Side-chain swaps in a minibinder against a FecR domain protein

An arginine on a short helix marked the site, offering both a positive charge and a long stem for other side chains to lean on. It belonged to the target, a FecR protein domain-containing protein from Alphaproteobacteria. All structures and binding outcomes here are predictions, with no experimental measurements behind them.

Target sequence, possibly one domain of the protein: MRGWWIVVAALGGFPIPVQAQAQVSGCTLQRSGSPTRQVLRCQDGLQLEAEPGADYALVDRDRDGRPDEVNLRNRALLIEAEPSSRGVGFQVRTPVAIAAVRGTHWAVDVAEGKTAVFVLSGRVAVRRSNARTGVELGSGEGVDVDSGRAPLTVKRWPTARANALLGRFGRQIR

Starting binder, 68 residues: MKNEFGLTEEQIDELLETYRYAKRSAGGASKEKIKQYFQEFLKEEGIKLSEKKLNELYEYLKEKYKNQ

The two are predicted to dock like this:
Amino acid sequence: MRGWWIVVAALGGFPIPVQAQAQVSGCTLQRSGSPTRQVLRCQDGLQLEAEPGADYALVDRDRDGRPDEVNLRNRALLIEAEPSSRGVGFQVRTPVAIAAVRGTHWAVDVAEGKTAVFVLSGRVAVRRSNARTGVELGSGEGVDVDSGRAPLTVKRWPTARANALLGRFGRQIR
Amino acid sequence: MKNEFGLTEEQIDELLETYRYAKRSAGGASKEKIKQYFQEFLKEEGIKLSEKKLNELYEYLKEKYKNQ
Repeated sequence: MRGWWIVVAALGGFPIPVQAQAQVSGCTLQRSGSPTRQVLRCQDGLQLEAEPGADYALVDRDRDGRPDEVNLRNRALLIEAEPSSRGVGFQVRTPVAIAAVRGTHWAVDVAEGKTAVFVLSGRVAVRRSNARTGVELGSGEGVDVDSGRAPLTVKRWPTARANALLGRFGRQIR
Repeated sequence: MKNEFGLTEEQIDELLETYRYAKRSAGGASKEKIKQYFQEFLKEEGIKLSEKKLNELYEYLKEKYKNQ
């Protein structure tokens, strides 16, 4: 009468309700509140948060079940990507910019024909869609990309400006 | 430069960008939330404004945003 019948009770005939989770291109989609947004949790430590009405599509160009690009056409994403040892990174394509990452936490916003990129941690390479070279952003830095051809200007963003963007995801920096 | 708030043009430009990012949120940020971001910026710059001046700054930047 020792212990082993207790294990049966602990494993619980307690049914766990299936959450309304869906898979999208190899990611698990979940809604979150405070604020309302979509959260995609993907393999290899990739997570995307999309604000309501964001117009995006995941792309899996090598068909390995893991997205390697997102096309963002409107509104904002907050992205967390863990470092990868494989040499193939993750990138965001917008109408005017391409941002490529390895092991980063960063935000991208598309509105009014412009793309803004801000980096919380790590490094993000940003270029105009039709350019071969661009700039690199580190923590606390951002860039605004318009439809023009002028060289991109990296700035350290004031905390208030960064928080005006990150607050759309319930985040802030100090 | 004649600036009734005692701010440089660079500081005004940063506050305008702060306004723009807050207004582009899905529901649009409230006046109170935007004023909180403005106070955060002003504290970061070591500047204090009265509540009256903060409201005037808000209306100034709101109008400046509309004219772009």

That arginine, target Arg161, faced the binder's first helix, while the binder's second helix lay along target Pro158, Thr159 and Ala160.

Step 1 tried E14W and E40H. Binder Glu14, in the first helix, touched target Pro158 and formed a salt bridge with Arg161. Binder Glu40, in the second, touched target Thr159 and Ala160 and hydrogen-bonded to Asn163. Carrying both swaps, the binder was predicted to bind far worse than the start. It could not be placed reliably, so the missing salt bridge was only a possible cause.

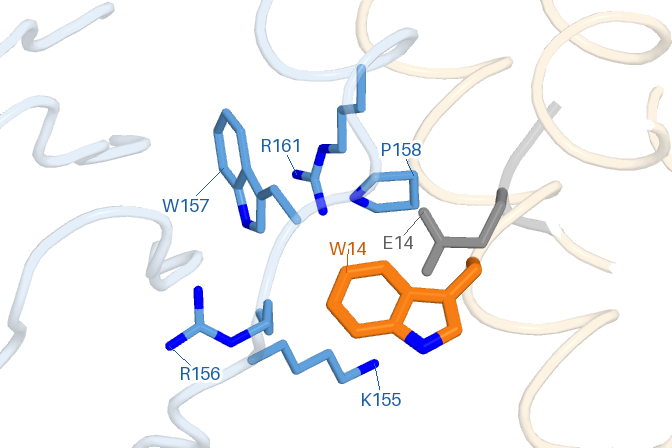
E14W near target Pro158 and Arg161, with the old side chain gray, the new one orange and target residues blue. In every panel, a dashed line is a polar contact in that particular model; some don't hold up in repeat predictions, and the text doesn't count them.

Step 2 paired E14V with T18L, replacing binder Glu14 and Thr18, which rested on target Ala160 one turn further along. The pair amounted to a large downgrade in predicted binding. No dependable pose emerged to show which swap mattered.

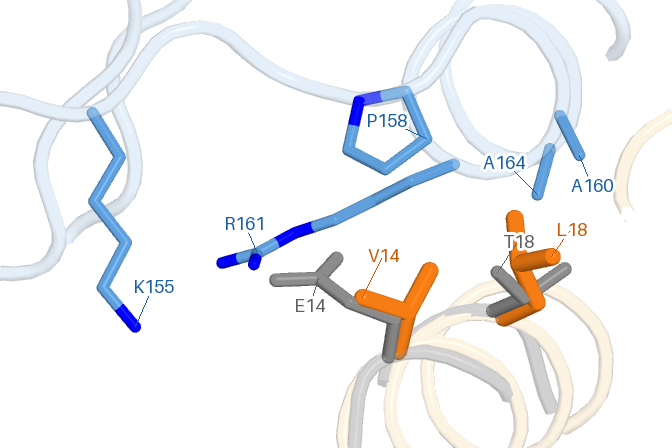
T18L and E14V overlaid near target Pro158, Ala160 and Arg161.

Step 3 combined T18I, at the same threonine, with R24M. Binder Arg24, ending the first helix, formed a salt bridge with target Asp109, touched Ala111 and lay near the like-charged Arg168. With these swaps, computed binding came out far weaker than for the running best. The binder's position was too uncertain to explain why.

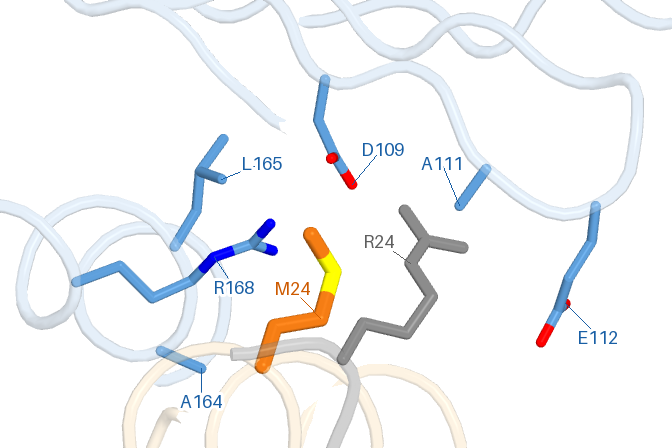
R24M overlaid near target Asp109, Ala111 and Arg168.

Step 4 made A26S and E40R. Binder Ala26 sat in a loop against target Pro52, and binder Glu40 bonded to target Asn163. Given these swaps, affinity was expected to stay put, and neither was kept. Ser26 still met target Pro52, while Arg40 reached only target Thr159, with which binder Glu44 lost some contact. Those lost contacts were apparently dispensable.

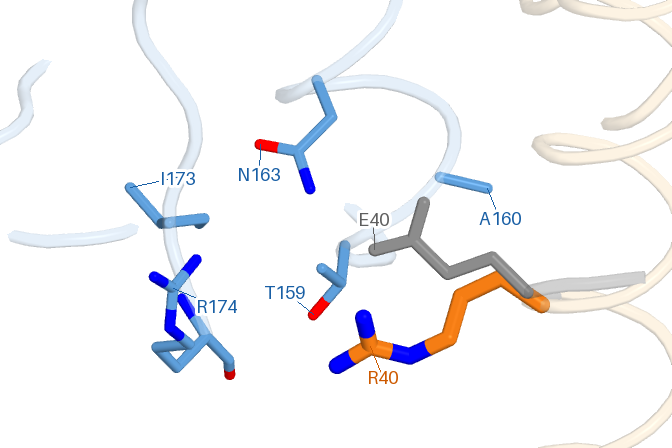
E40R near target Thr159, Ala160 and Asn163.

Step 5 tried R24D and E44W. Binder Arg24 paired with target Asp109, and binder Glu44, in the second helix, hydrogen-bonded to the side chain and backbone of target Thr159. Carrying these swaps, the binder was modelled as binding far worse than the running best. No trustworthy pose resulted, though both swaps removed groups suited to those polar partners.

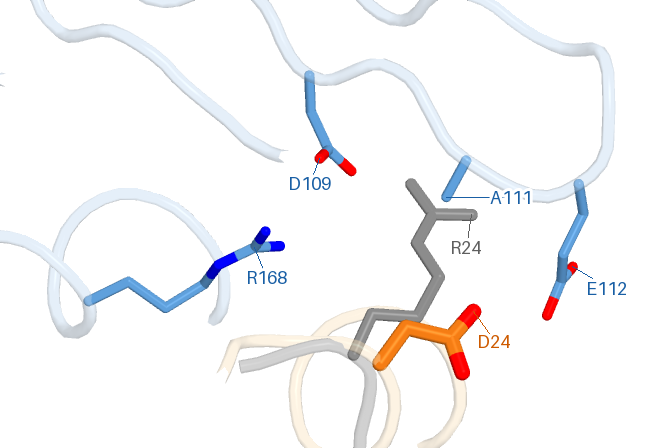
R24D overlaid near target Asp109 and Arg168.

Step 6 introduced T18P and R24W where the binder met target Ala160, Asp109 and Ala111. They proved a large downgrade in computed binding. The complex was again uncertain, although proline, lacking a backbone amide hydrogen, may have disturbed the first helix.

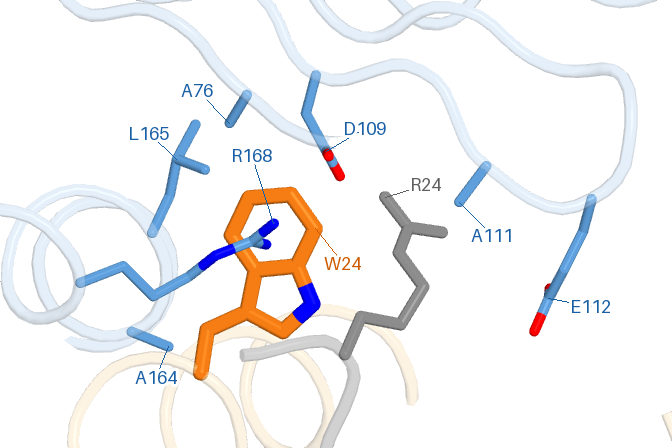
R24W overlaid near target Asp109, Ala111 and Arg168.

Step 7 made Y21E and F41Y. Binder Tyr21, in the first helix, lay against target Ala116, Trp157, Arg161 and Ala164 and hydrogen-bonded to Asp144. Binder Phe41, in the second, covered target Pro158. With this pair, predicted binding came out far stronger, giving a new running best. Glu21 formed salt bridges with target Arg161 and Arg168 and touched Ala164 and Leu165, while Tyr41 stayed on the proline. The two arginines plausibly outweighed repulsion from nearby target Asp109, but neither swap was tested alone. Binder Glu17 also took over Glu14's salt bridge to target Arg161.

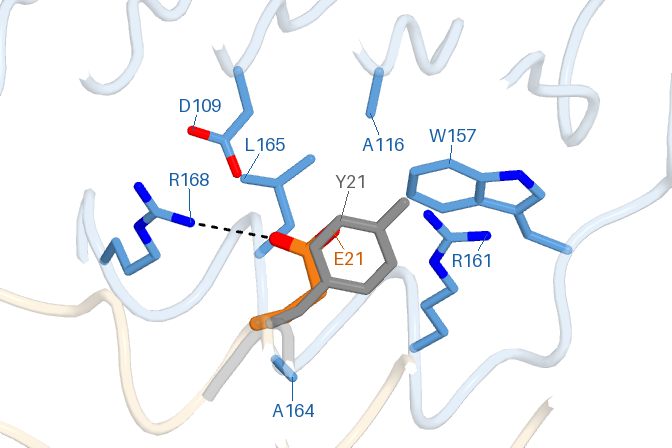
Y21E among target Asp109, Arg161 and Arg168.

Step 8 tried E17M and E40L. Binder Glu17, in the first helix, paired with target Arg161 but lay near the like-charged Asp144, and binder Glu40 met target Ala160 and Asn163. After these swaps, affinity was expected to increase, and both were carried forward. Met17 leaned on target Arg161, and Leu40 on target Thr159 and Ala160. Relief of repulsion, nonpolar contact with the target's methyl groups, or both may have helped.

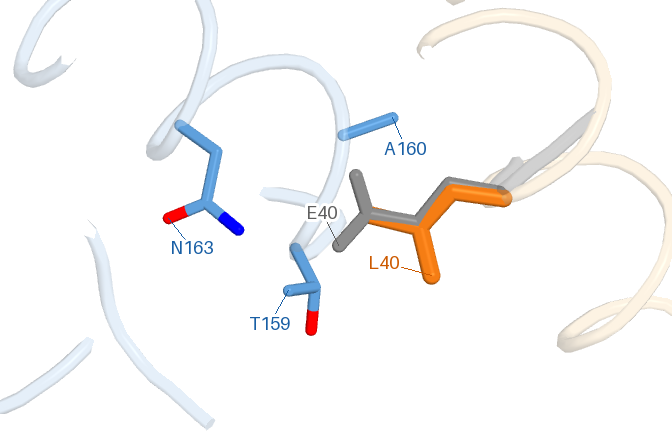
E40L beside target Thr159, Ala160 and Asn163.

Step 9 combined R24Y and Y41M. Binder Arg24 contacted target Asp109, Ala111 and Arg75, and binder Tyr41 rested on target Pro158. Carrying this pair, the binder was predicted to bind far worse than the running best. Tyr24 gave up the salt bridge and hydrogen-bonded to target Glu112, Met41 touched target Pro158 and Ala160, and binder Glu44 lost its bond to the target Thr159 backbone. Several new hydrogen bonds apparently could not make up for the missing salt bridge or the aromatic ring against the proline.

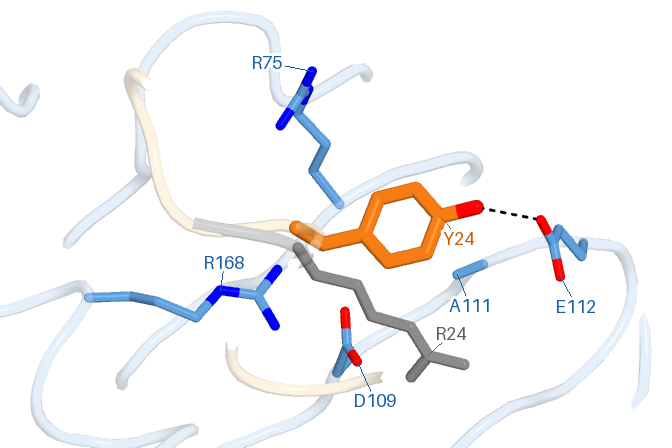
R24Y near target Arg75, Asp109 and Glu112.

Step 10 made I12M and E21H in the first helix. Binder Ile12 had no lasting target contact, while Glu21 bridged target Arg161 and Arg168 close to Asp109. The swaps counted as an upgrade to predicted binding, and both joined the running best. His21 hydrogen-bonded to target Asp109 and Arg161, made a backbone hydrogen bond with Arg168, and nestled against Trp157, Ala164 and Leu165. Binder Glu14 regained its bridge to target Arg161. A polar ring probably suited this mix of charges and nonpolar surface, although Met12, also without lasting contact, could have contributed indirectly.

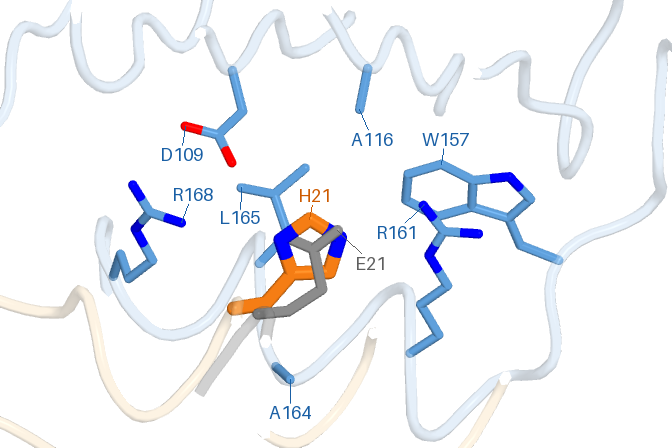
E21H among target Asp109, Trp157 and Arg161.

Step 11 tried E10D and A26V. Binder Glu10, in the first helix, had no regular partner, and Ala26 touched target Pro52. With these swaps, modelled binding came out about equal to the running best, which stood. Asp10 found no partner either, and Val26 stayed on the target proline, suggesting room for various small side chains.

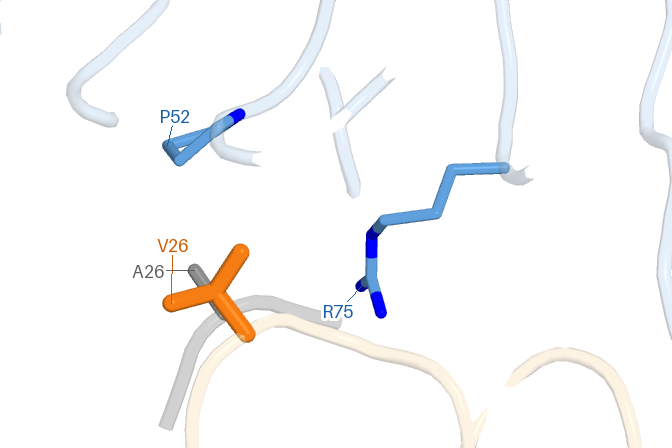
A26V beside target Pro52 and Arg75.

Step 12 made H21E and L40D. Binder His21 bonded to target Asp109 and Arg161, and binder Leu40 covered target Thr159 and Ala160. Given these swaps, affinity was expected to decrease. Glu21 recovered its two salt bridges but again faced target Asp109, Asp40 only grazed target Ala160, and binder Glu14 lost its bridge to target Arg161. Repulsion and poorer packing were both plausible causes.

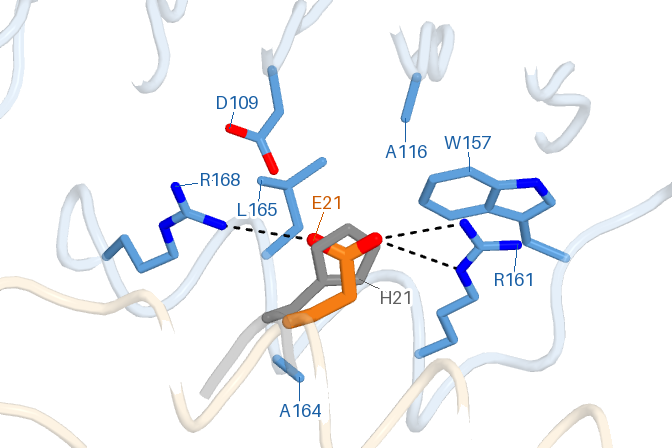
H21E among target Asp109, Arg161 and Arg168.

Step 13 paired T18I with R24Y. Binder Thr18 touched target Ala160 and Arg161. Binder Arg24, by now without its salt bridge, rested on target Ala111 near Arg75 and Arg168. Carrying both swaps, the binder was predicted to bind like the running best, and neither was kept. Ile18 retained the threonine's contacts, and Tyr24 added a hydrogen bond to target Asn74. This tolerance cast suspicion on Y41M in step 9, though the surrounding design had changed.

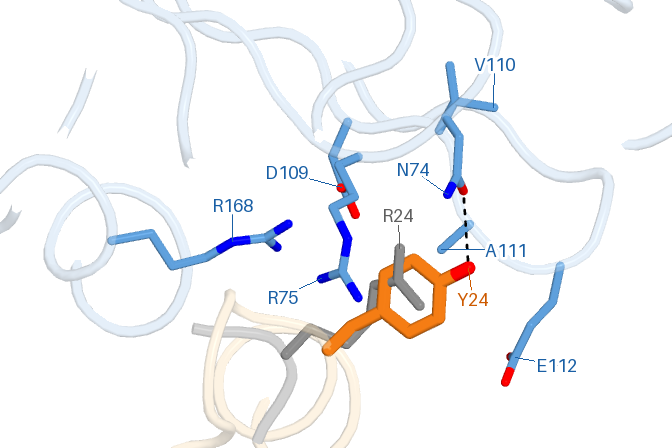
R24Y near target Asn74, Arg75 and Ala111.

Step 14 tried A22M and Y41L. Binder Ala22, in the first helix, just brushed target Ala164, and binder Tyr41 covered target Pro158. The pair represented a large downgrade in modelled binding. The binder adopted a different pose, with its Met22 on target Val24 and Leu29 and its Leu41 on target Arg31. Added bulk at position 22 or loss of the ring at 41 may have disfavored the original fit.

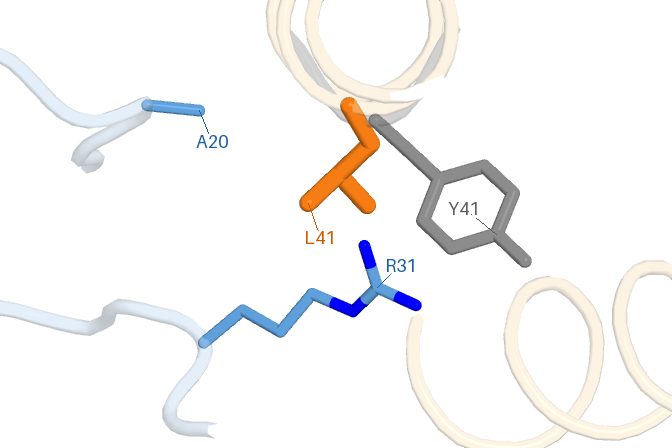
Y41L, with the binders overlaid, near target Ala20 and Arg31.

Step 15 combined E10D and E44R. Binder Glu10 lacked a steady partner, while Glu44 bonded to target Thr159. With these swaps, computed binding came out level with the running best, which was retained. Asp10 remained unengaged, and Arg44 kept the packing and side-chain hydrogen bond to target Thr159, so the lost backbone bond seemed unnecessary.

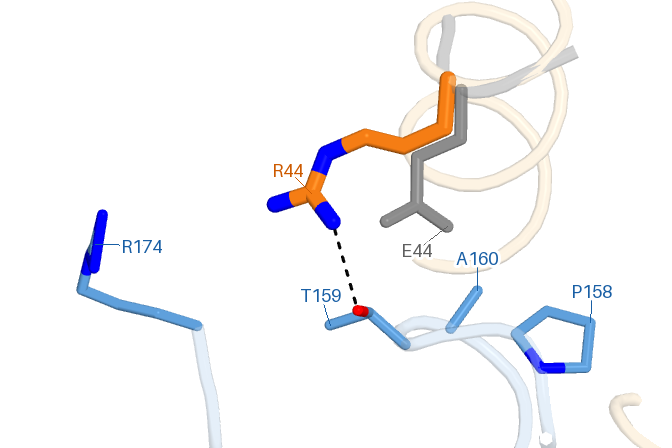
E44R beside target Pro158, Thr159 and Ala160.

Step 16 made M17E and R24D. Binder Met17 leaned on target Arg161, and binder Arg24 contacted target Arg75 and Ala111. After these swaps, affinity was expected to hold steady, and neither was adopted. Glu17 bridged target Lys114 and Arg161 but approached Asp144. Binder Asp24 shed the arginine's contacts and sat near target Asp109, and binder Arg20 lost its bridge to target Glu112. Gains and losses may have cancelled.

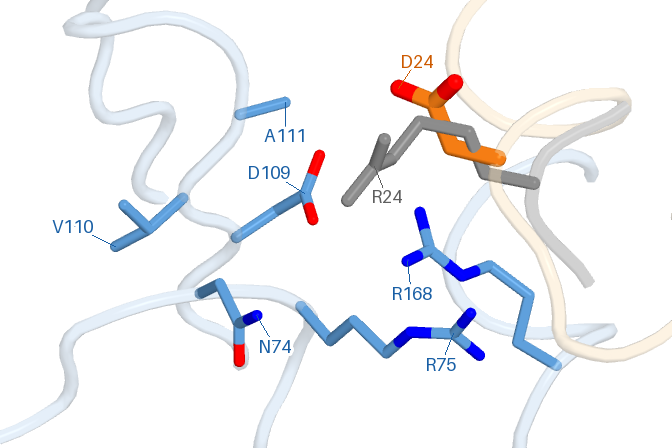
R24D near target Arg75, Asp109 and Ala111.

Step 17 tried T18L and H21E. Binder Thr18 touched target Ala160 and Arg161, and binder His21 linked target Asp109 and Arg161. Carrying these swaps, the binder was predicted to bind far worse than the running best. Leu18 kept the same neighbors, but Glu21 faced target Asp109 and bridged only Arg161, which binder Glu14 no longer paired with. Losing histidine probably hurt, as step 12 also suggested, though leucine may have added to the cost.

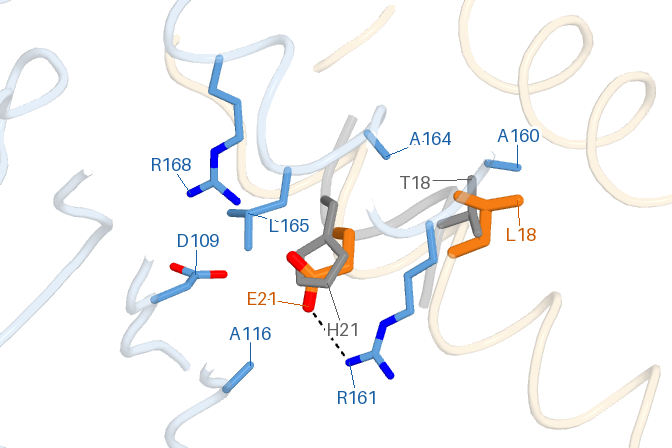
H21E and T18L near target Asp109, Ala160 and Arg161.

The overall best design came from step 10. It carried I12M, E17M, Y21H, E40L and F41Y and was predicted to bind far better than the start, with a confidently modelled interface.

Final binder: MKNEFGLTEEQMDELLMTYRHAKRSAGGASKEKIKQYFQLYLKEEGIKLSEKKLNELYEYLKEKYKNQ

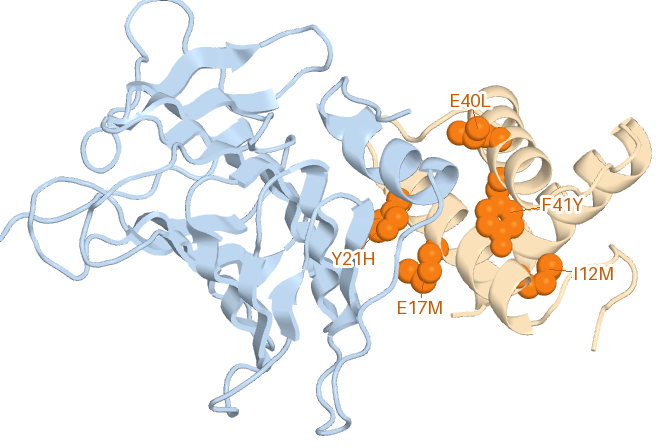
The final complex, with the target pale blue, the binder pale orange and side chains changed from the start as orange spheres.

On the binder's first helix, the predictions favored histidine at 21, a polar ring able to bond with target Asp109 and Arg161 while packing against Trp157. Binder Glu14, Met17 and Thr18 surrounded the same arginine. On the second helix, they favored nonpolar leucine at 40 over target Thr159 and Ala160 and an aromatic ring at 41 over target Pro158, with the unvaried binder Tyr37 holding target Asn163. Binder positions 26 and 44 tolerated some variety, as did 24 once His21 was present. Because swaps came in pairs, individual blame remained uncertain, but the predictions argued against removing Glu14, placing leucine or proline at 18, enlarging Ala22, putting acids back at 21 and 40, or giving up the ring at 41.